Variants of a minibinder against a PPC domain-containing protein

The starting design was a 64-residue minibinder that rested mainly through its second and third helices on a PPC domain-containing protein from unclassified Elusimicrobiota.

Target sequence: MIFKLNYGEDITQAITEKCRRKKIKSAFVFFIGAVKIATIGYYNQKTKKYKKIFINKPMEIVSGIGNISVKEGKQFLHAHISLADKKGKLSGGHLFSPTIVFACEVFIIPQKQKLVRKFDEKTGLFLW

Starting design: DEEIKRAGRELAMKLVKENPKYKKKVIDLAQLVSKQNDEGNPEEEDLLDAFLIVGLRELVKLEQ

Predicted structure:
């Protein structure tokens, strides 16, 4: 399934809502485009907490890669994003909100296998 | 970046105060933010982040 996000949408909110409406509970997700604003994260494996970085400038989405699963009864997007600035310098990490679309093209490949995330004490993460 | 975050939250709070459907948007987004934060427990900042998301979405639309 291929579709575009609208200008000004939040990537996670828009993809998650699309999957909810289409009743897609497990999928591969890929996206490319550009953002007005981004929020990316790094997981500190010692403290088991994310450190978030807010990027208030236009960036190219060089790659967006993730999956849809079920977390606490609802569709949940886990994605990483690679971003390039106006000089081509790359940065990236775990995709967080707010990340606001300038233009975004999305590929979703639904899967039949049910993926349900549960809390994993070893990592401090919800894993399927 | 603190200036745009403040502007975003202020706009979102104004919109919620003036229009009940924005209140539902903020509540729904707070739940989404809680799920994005894999801390095993939603923190008290989820609501503030939801206001920021709503506000920044609206500010970006106004720039068109």
């Amino acid at each position: 399934m291929i579709f575009k996000l609208n200008y000004g949408e939040d990537i996670t909110q828009a993809i998650t809502e699309k999957c909810r409406r289409k009743k897609i509970k497990s999928a591969f997700v890929f996206f490319i485009g550009a953002v007005k604003i981004a929020t990316i994260g790094y997981y500190n494996q010692k403290t088991k907490k994310y450190k978030k970085i807010f990027i208030n400038k236009p960036m190219e989405i060089v790659s967006g890669i993730g999956n849809i699963s079920v977390k606490e009864g609802k569709q949940f997007l886990h994605a990483h994003i690679s971003l390039a600035d106006k000089k081509g310098k790359l940065s990236g990490g775990h995709l967080f909100s707010p990340t606001i679309v300038f233009a975004c093209e999305v590929f979703i490949i639904p899967q039949k296998q049910k993926l349900v995330r549960k809390f994993d004490e070893k990592t401090g993460l919800f894993l399927w | 970046d603190e200036e745009i975050k403040r502007a975003g939250r202020e706009l979102a709070m104004k919109l919620v105060k003036e229009n009940p459907k924005y209140k539902k948007k903020v509540i729904d987004l707070a739940q989404l933010v809680s799920k994005q934060n894999d801390e095993g427990n939603p923190e008290e900042e989820d609501l503030l982040d939801a206001f920021l998301i709503v506000g920044l979405r609206e500010l970006v639309k106004l720039e068109q």

In binder helix 2, L29 and L32 lay against a target helix at Q13, while Q36 packed against target F96 and hydrogen-bonded to target S97. In the following loop, D38 formed a salt bridge with target K71. Helix 3 set L52, I53, L56 and V60 on a largely nonpolar target surface including Y7, I37, P98 and I100, and the binder's N-terminal end covered target F54.

All structures, and all judgments of whether binding rose, fell or held, were computed rather than measured. Each set of mutations was made in the working design, initially the starting binder, and compared with it.

1. K35R+N37W+D38L gave a poorer predicted binder. The model could not place it reliably, so its contacts were unknown. Previously, K35 and D38 had both engaged target K71, and N37 had hydrogen-bonded to target K52. Nonpolar replacements at 37 and 38 may have suited these lysines badly.

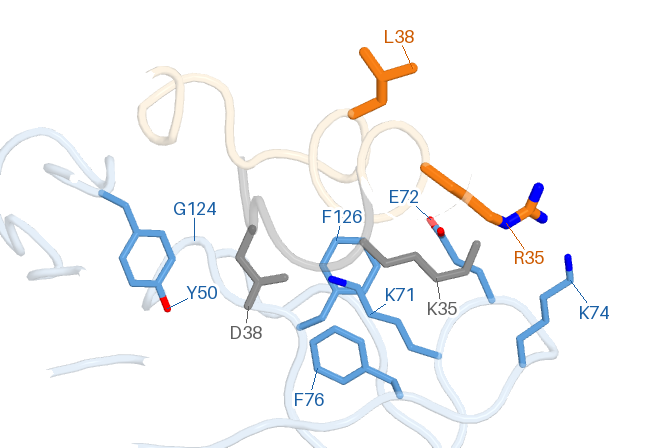
K35R and D38L overlaid on the earlier pose, with old side chains gray, new ones orange, and target residues, including K71, K74 and F126, blue. Only one of the repeated predictions is pictured each time, with dashes for its possible hydrogen bonds; some don't hold up in repeat predictions, and the text doesn't count them.

2. Q36L+D38Q was less likely to bind, by the model, and no dependable pose emerged. Leucine cannot make the side-chain hydrogen bonds that Q36 offered target S97, and glutamine lacks the charge that paired D38 with target K71. Either loss could have mattered.

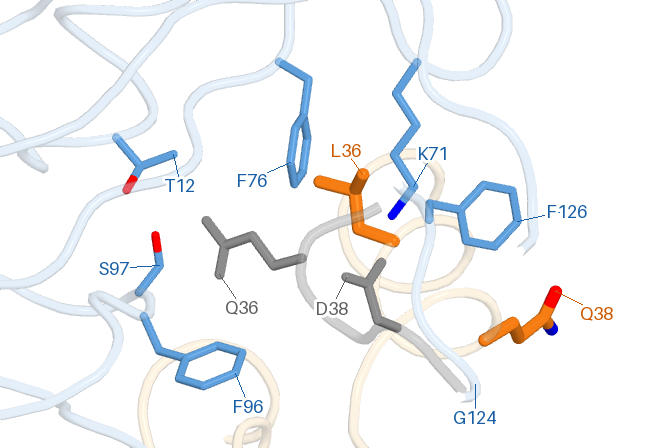
Q36L and D38Q overlaid on the earlier pose, near target K71, F96 and S97.

3. L29Y+D38W+Q64L was a poorer predicted binder, with an uncertain placement. The original residues had touched target Q13, K71 and Y7, respectively. Exchanging the D38 salt bridge for a bulky ring was a plausible cost, though it was not tested alone.

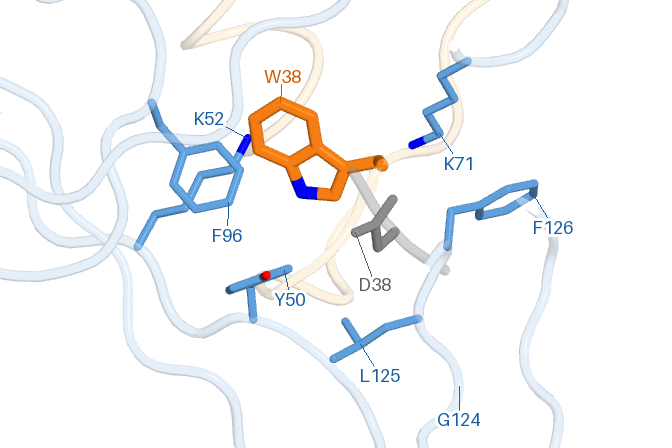
D38W overlaid on the earlier pose, near target Y50, K71 and F126.

4. With Q36N+D38W, the model judged binding less likely and found no convincing arrangement. Asparagine kept the amide of Q36 but may have been too short to reach target S97, and target K71 again lost its acidic partner.

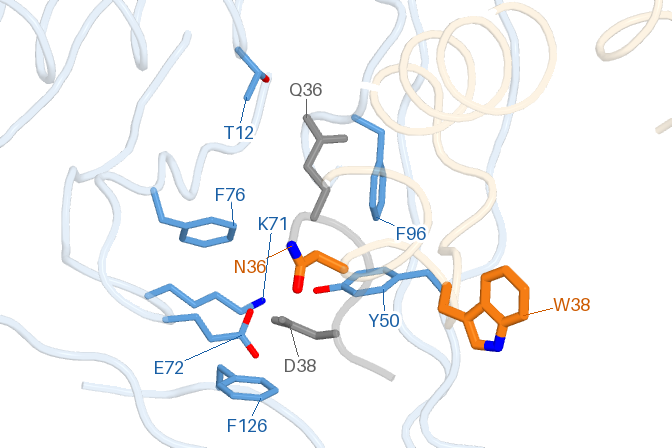
Q36N and D38W overlaid on the earlier pose, near target T12, K71, F96 and F126.

5. D1N+Q36E+R57I made a poorer predicted binder whose position was unresolved. D1 had touched target F54, and R57 had hydrogen-bonded to target Q13. Glutamate at 36 may have been unfavorable because it put a charge where a neutral amide had lain against target F96.

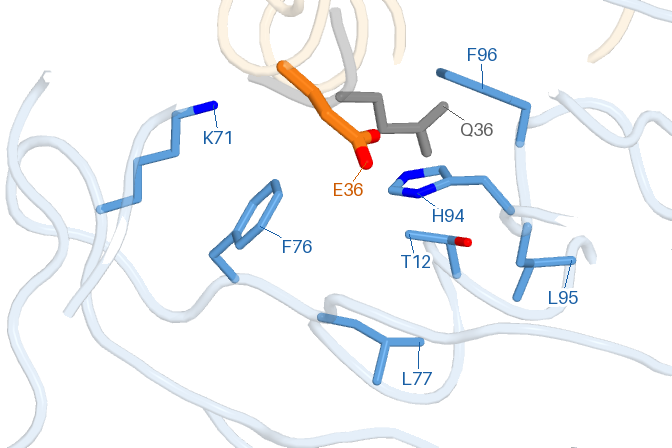
Q36E overlaid on the earlier pose, near target T12, F76 and F96.

6. K35D+Q36K+L56A was less likely to bind, by the model, and had no reliable pose. Alanine removed most of a side chain that had fitted among target I37, F54 and P98, but this could not be separated from the charge changes in helix 2.

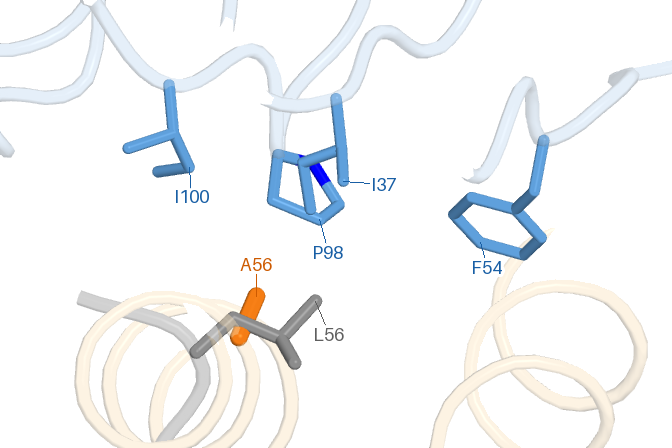
L56A with target I37, F54, P98 and I100.

7. K5L+N37D+L56W yielded a poorer predicted binder that could not be positioned with confidence. K5 had touched target F54, and N37 had bonded to target K52. Tryptophan may have been too large for the site L56 occupied, although no new contacts were available to confirm this.

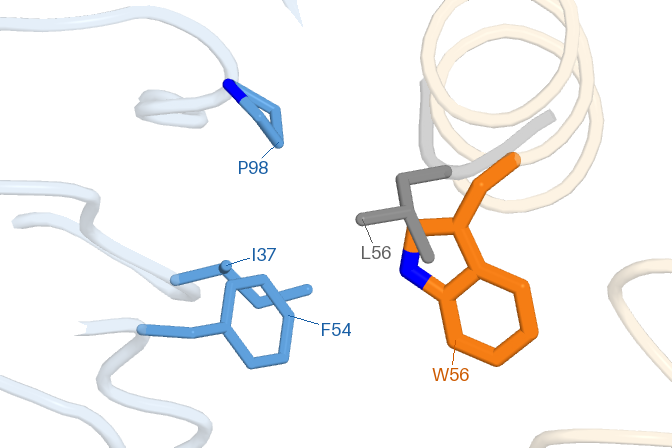
L56W overlaid on the earlier pose, near target I37, F54 and P98.

8. Q36I+R57N left the design less likely to bind, by the model, with its placement in doubt. The original residues had hydrogen-bonded to target S97 and Q13, respectively, and a branched, nonpolar isoleucine probably substituted badly for Q36. No mutation had yet been carried forward.

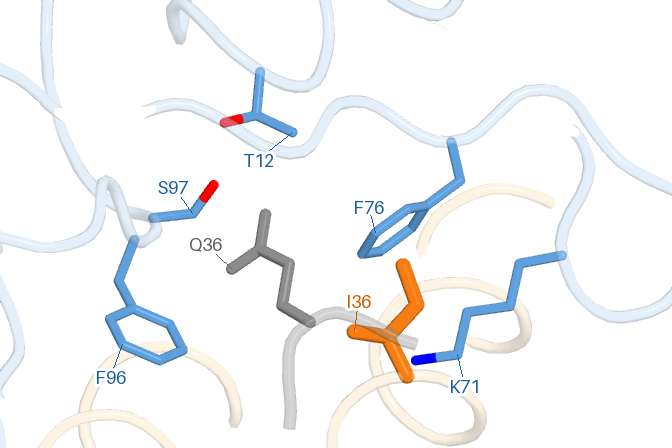
Q36I overlaid on the earlier pose, near target T12, F96 and S97.

9. K35D+G40K+R57I gave a far better predicted binder and became the working design. Where K35 had lain against the like-charged target K74, D35 formed a salt bridge with it and kept the backbone hydrogen bond to target K71, though it sat near the acidic target E72. K40 reached target F119, whereas glycine had made no steady contact. I57 gave up the hydrogen bond to target Q13 and only grazed the surface. Elsewhere, Q36 gained a hydrogen bond to target T12, and D38 to target Y50 and the F126 backbone, while Q31 and D49 lost their links to target K74 and K52. The charge reversal was a plausible contributor, but no mutation was isolated, and K35D and R57I had each appeared in a poorer design that also altered Q36.

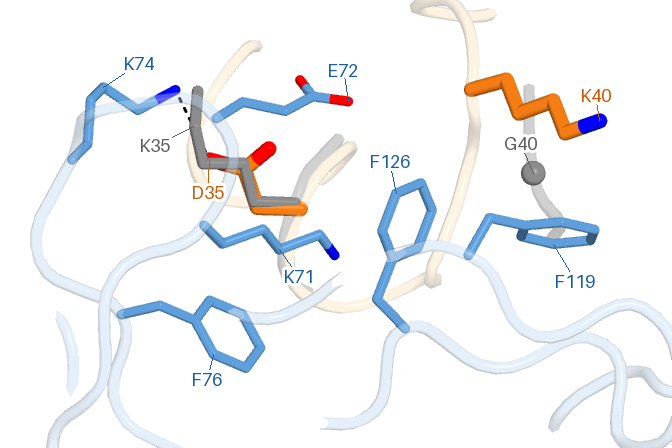
K35D and G40K with target K71, E72, K74 and F119.

10. L29M+L52M was more likely to bind, by the model, and both mutations joined the working design. Like the leucines, M29 lay against target Q13 and M52 against target P98. The flexible methionines may have fitted more closely, but the contacts did not explain the gain: the hydrogen bonds to target T12 and Y50 disappeared, as did the contact of I4 with target N56.

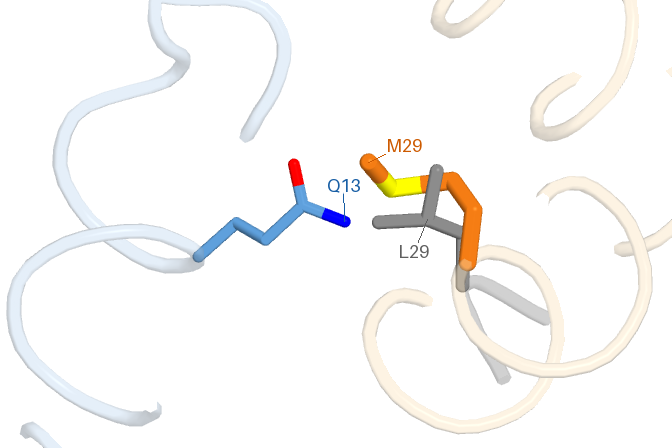
L29M with target Q13.

11. D1G+E63I was a poorer predicted binder and was set aside. G1 kept little of the packing of D1 against target F54, and I63 lost the slight contact of E63 with target K36. Reduced packing or the removal of an acid near that lysine could have been responsible.

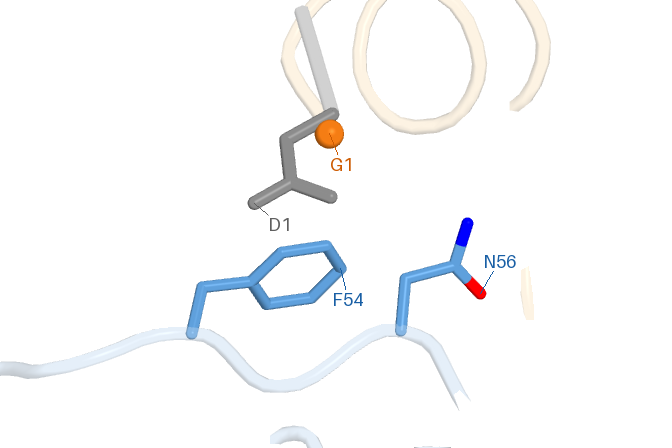
D1G with target F54 and N56.

12. K5E+M29Q was far less likely to bind, by the model, and was dropped. Packing against target F54 and Q13, respectively, dwindled to glancing contact, and hydrogen bonds gained by Q36 and D38 did not compensate. Position 29 may have needed a nonpolar side chain, or the charge reversal at 5 may have been costly.

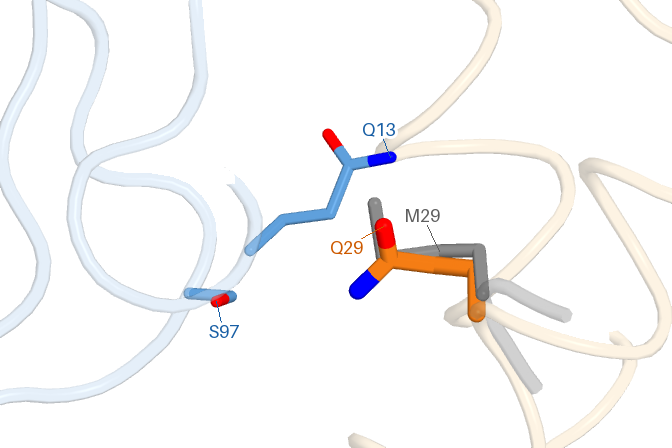
M29Q with target Q13 and S97.

13. Q36M+K61F produced a poorer predicted binder and was not kept. M36 rested against target T12, F96 and S97 but made no hydrogen bonds to S97, while F61 touched target G8 as lysine had. This suggested that packing could not replace the polar contacts of glutamine, although K61F may have contributed.

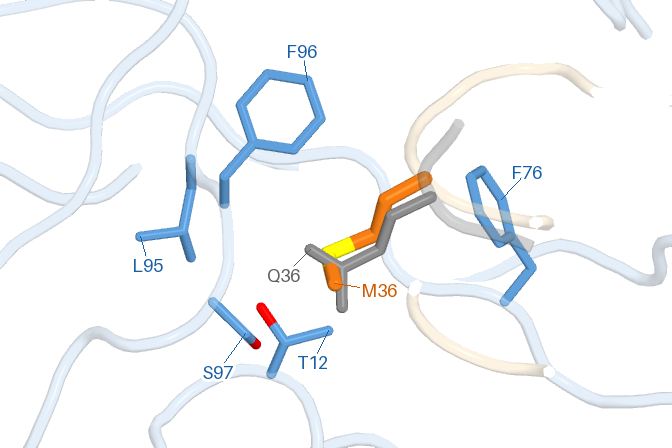
Q36M with target T12, F96 and S97.

14. D1N+L32I was about as likely to bind, by the model, so the working design stood. N1 stayed against target F54 and added a hydrogen bond to its backbone, and I32 kept the contacts of leucine with target T12 and Q13. Both positions appeared to accept a side chain of similar size.

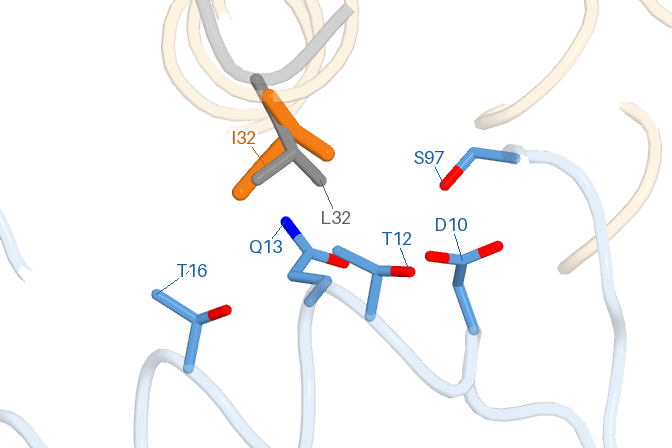
L32I with target T12, Q13 and T16.

15. E10K+V54I+E63D was a comparable predicted binder and was not adopted. Binder positions 10 and 54 had no lasting contact with the target before or after. D63 preserved both the negative charge and the marginal contact with target K36, consistent with the unchanged outcome.

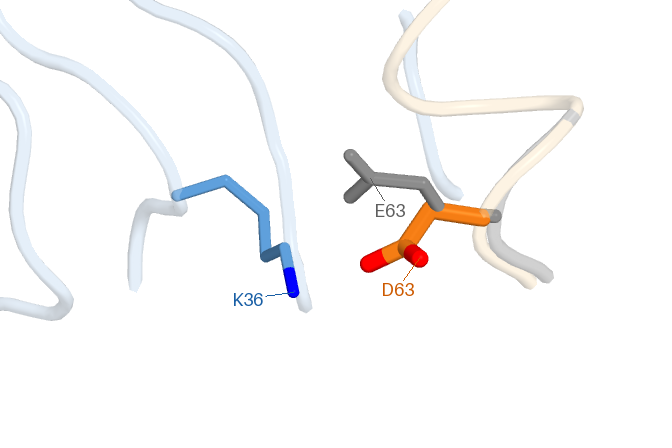
E63D with target K36.

16. K40H+V60F+Q64V made binding less likely, by the model, and was discarded. H40 hydrogen-bonded to target E72, which K40 had only brushed in the working design, and lay against target F126. V64 still touched target Y7. F60, however, exchanged target Y7 for I37, and L56 lost contact with target F54, suggesting that the larger ring disturbed the seating of helix 3.

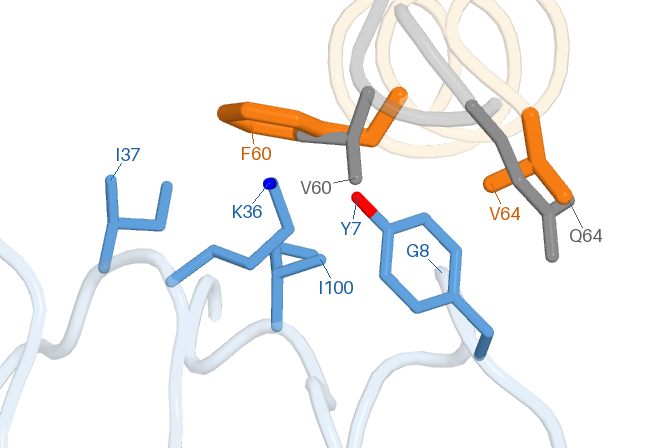
V60F and Q64V with target Y7, K36, I37 and I100.

17. K5G+I57M was neither a better nor a poorer predicted binder, and the working design was retained. G5 lost contact with target F54, whereas M57 packed against target E9, D10 and I100, a region isoleucine had scarcely reached. The effects may have cancelled, or both may have been small.

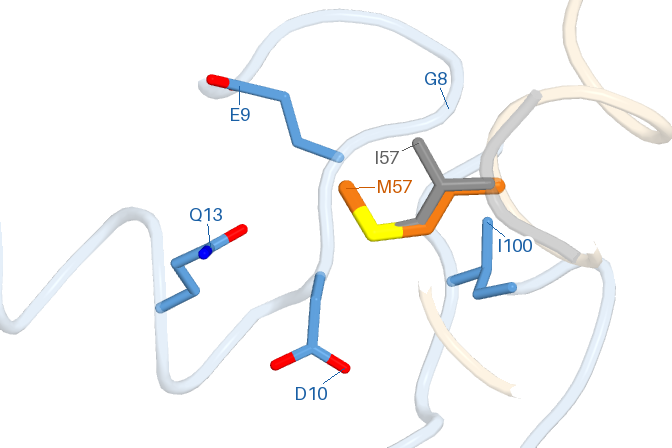
I57M with target E9, D10 and I100.

The best overall was design 10, which carried L29M+K35D+G40K+L52M+R57I. It was a far better predicted binder than the starting design, and its interface was modelled with confidence.

Final design: DEEIKRAGRELAMKLVKENPKYKKKVIDMAQLVSDQNDEKNPEEEDLLDAFMIVGLIELVKLEQ

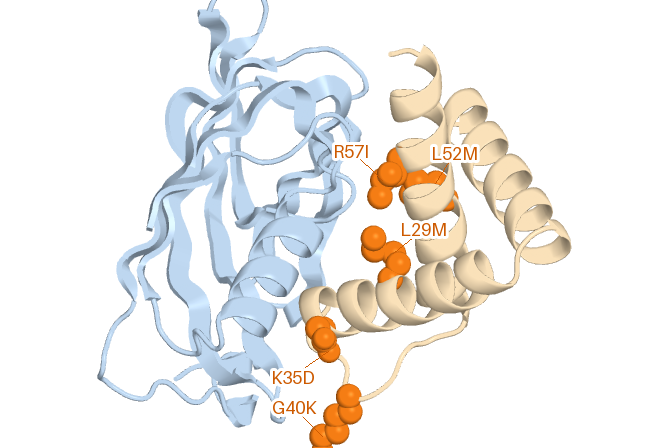
The final complex, with the target pale blue, the binder pale orange and side chains that differ from the start as orange spheres.

Overall, the predictions favored a binder with polar residues around the end of helix 2: an acid at 35 for target K74, a neutral glutamine at 36 for target F96 and S97, asparagine at 37 for target K52, and an acid at 38 for target K71. Elsewhere they favored medium-sized nonpolar side chains: M29 and leucine or isoleucine at 32 against the target helix, M52, I53 and L56 around target P98, and a compact V60 beside target Y7 and I100. The N-terminal residues completed the interface over target F54.

Every design that replaced Q36, N37, D38 or L56 was a poorer predicted binder, as were those with glutamine or tyrosine at 29 or phenylalanine at 60. The predictions therefore argued for avoiding these changes, although each was seen only alongside other mutations.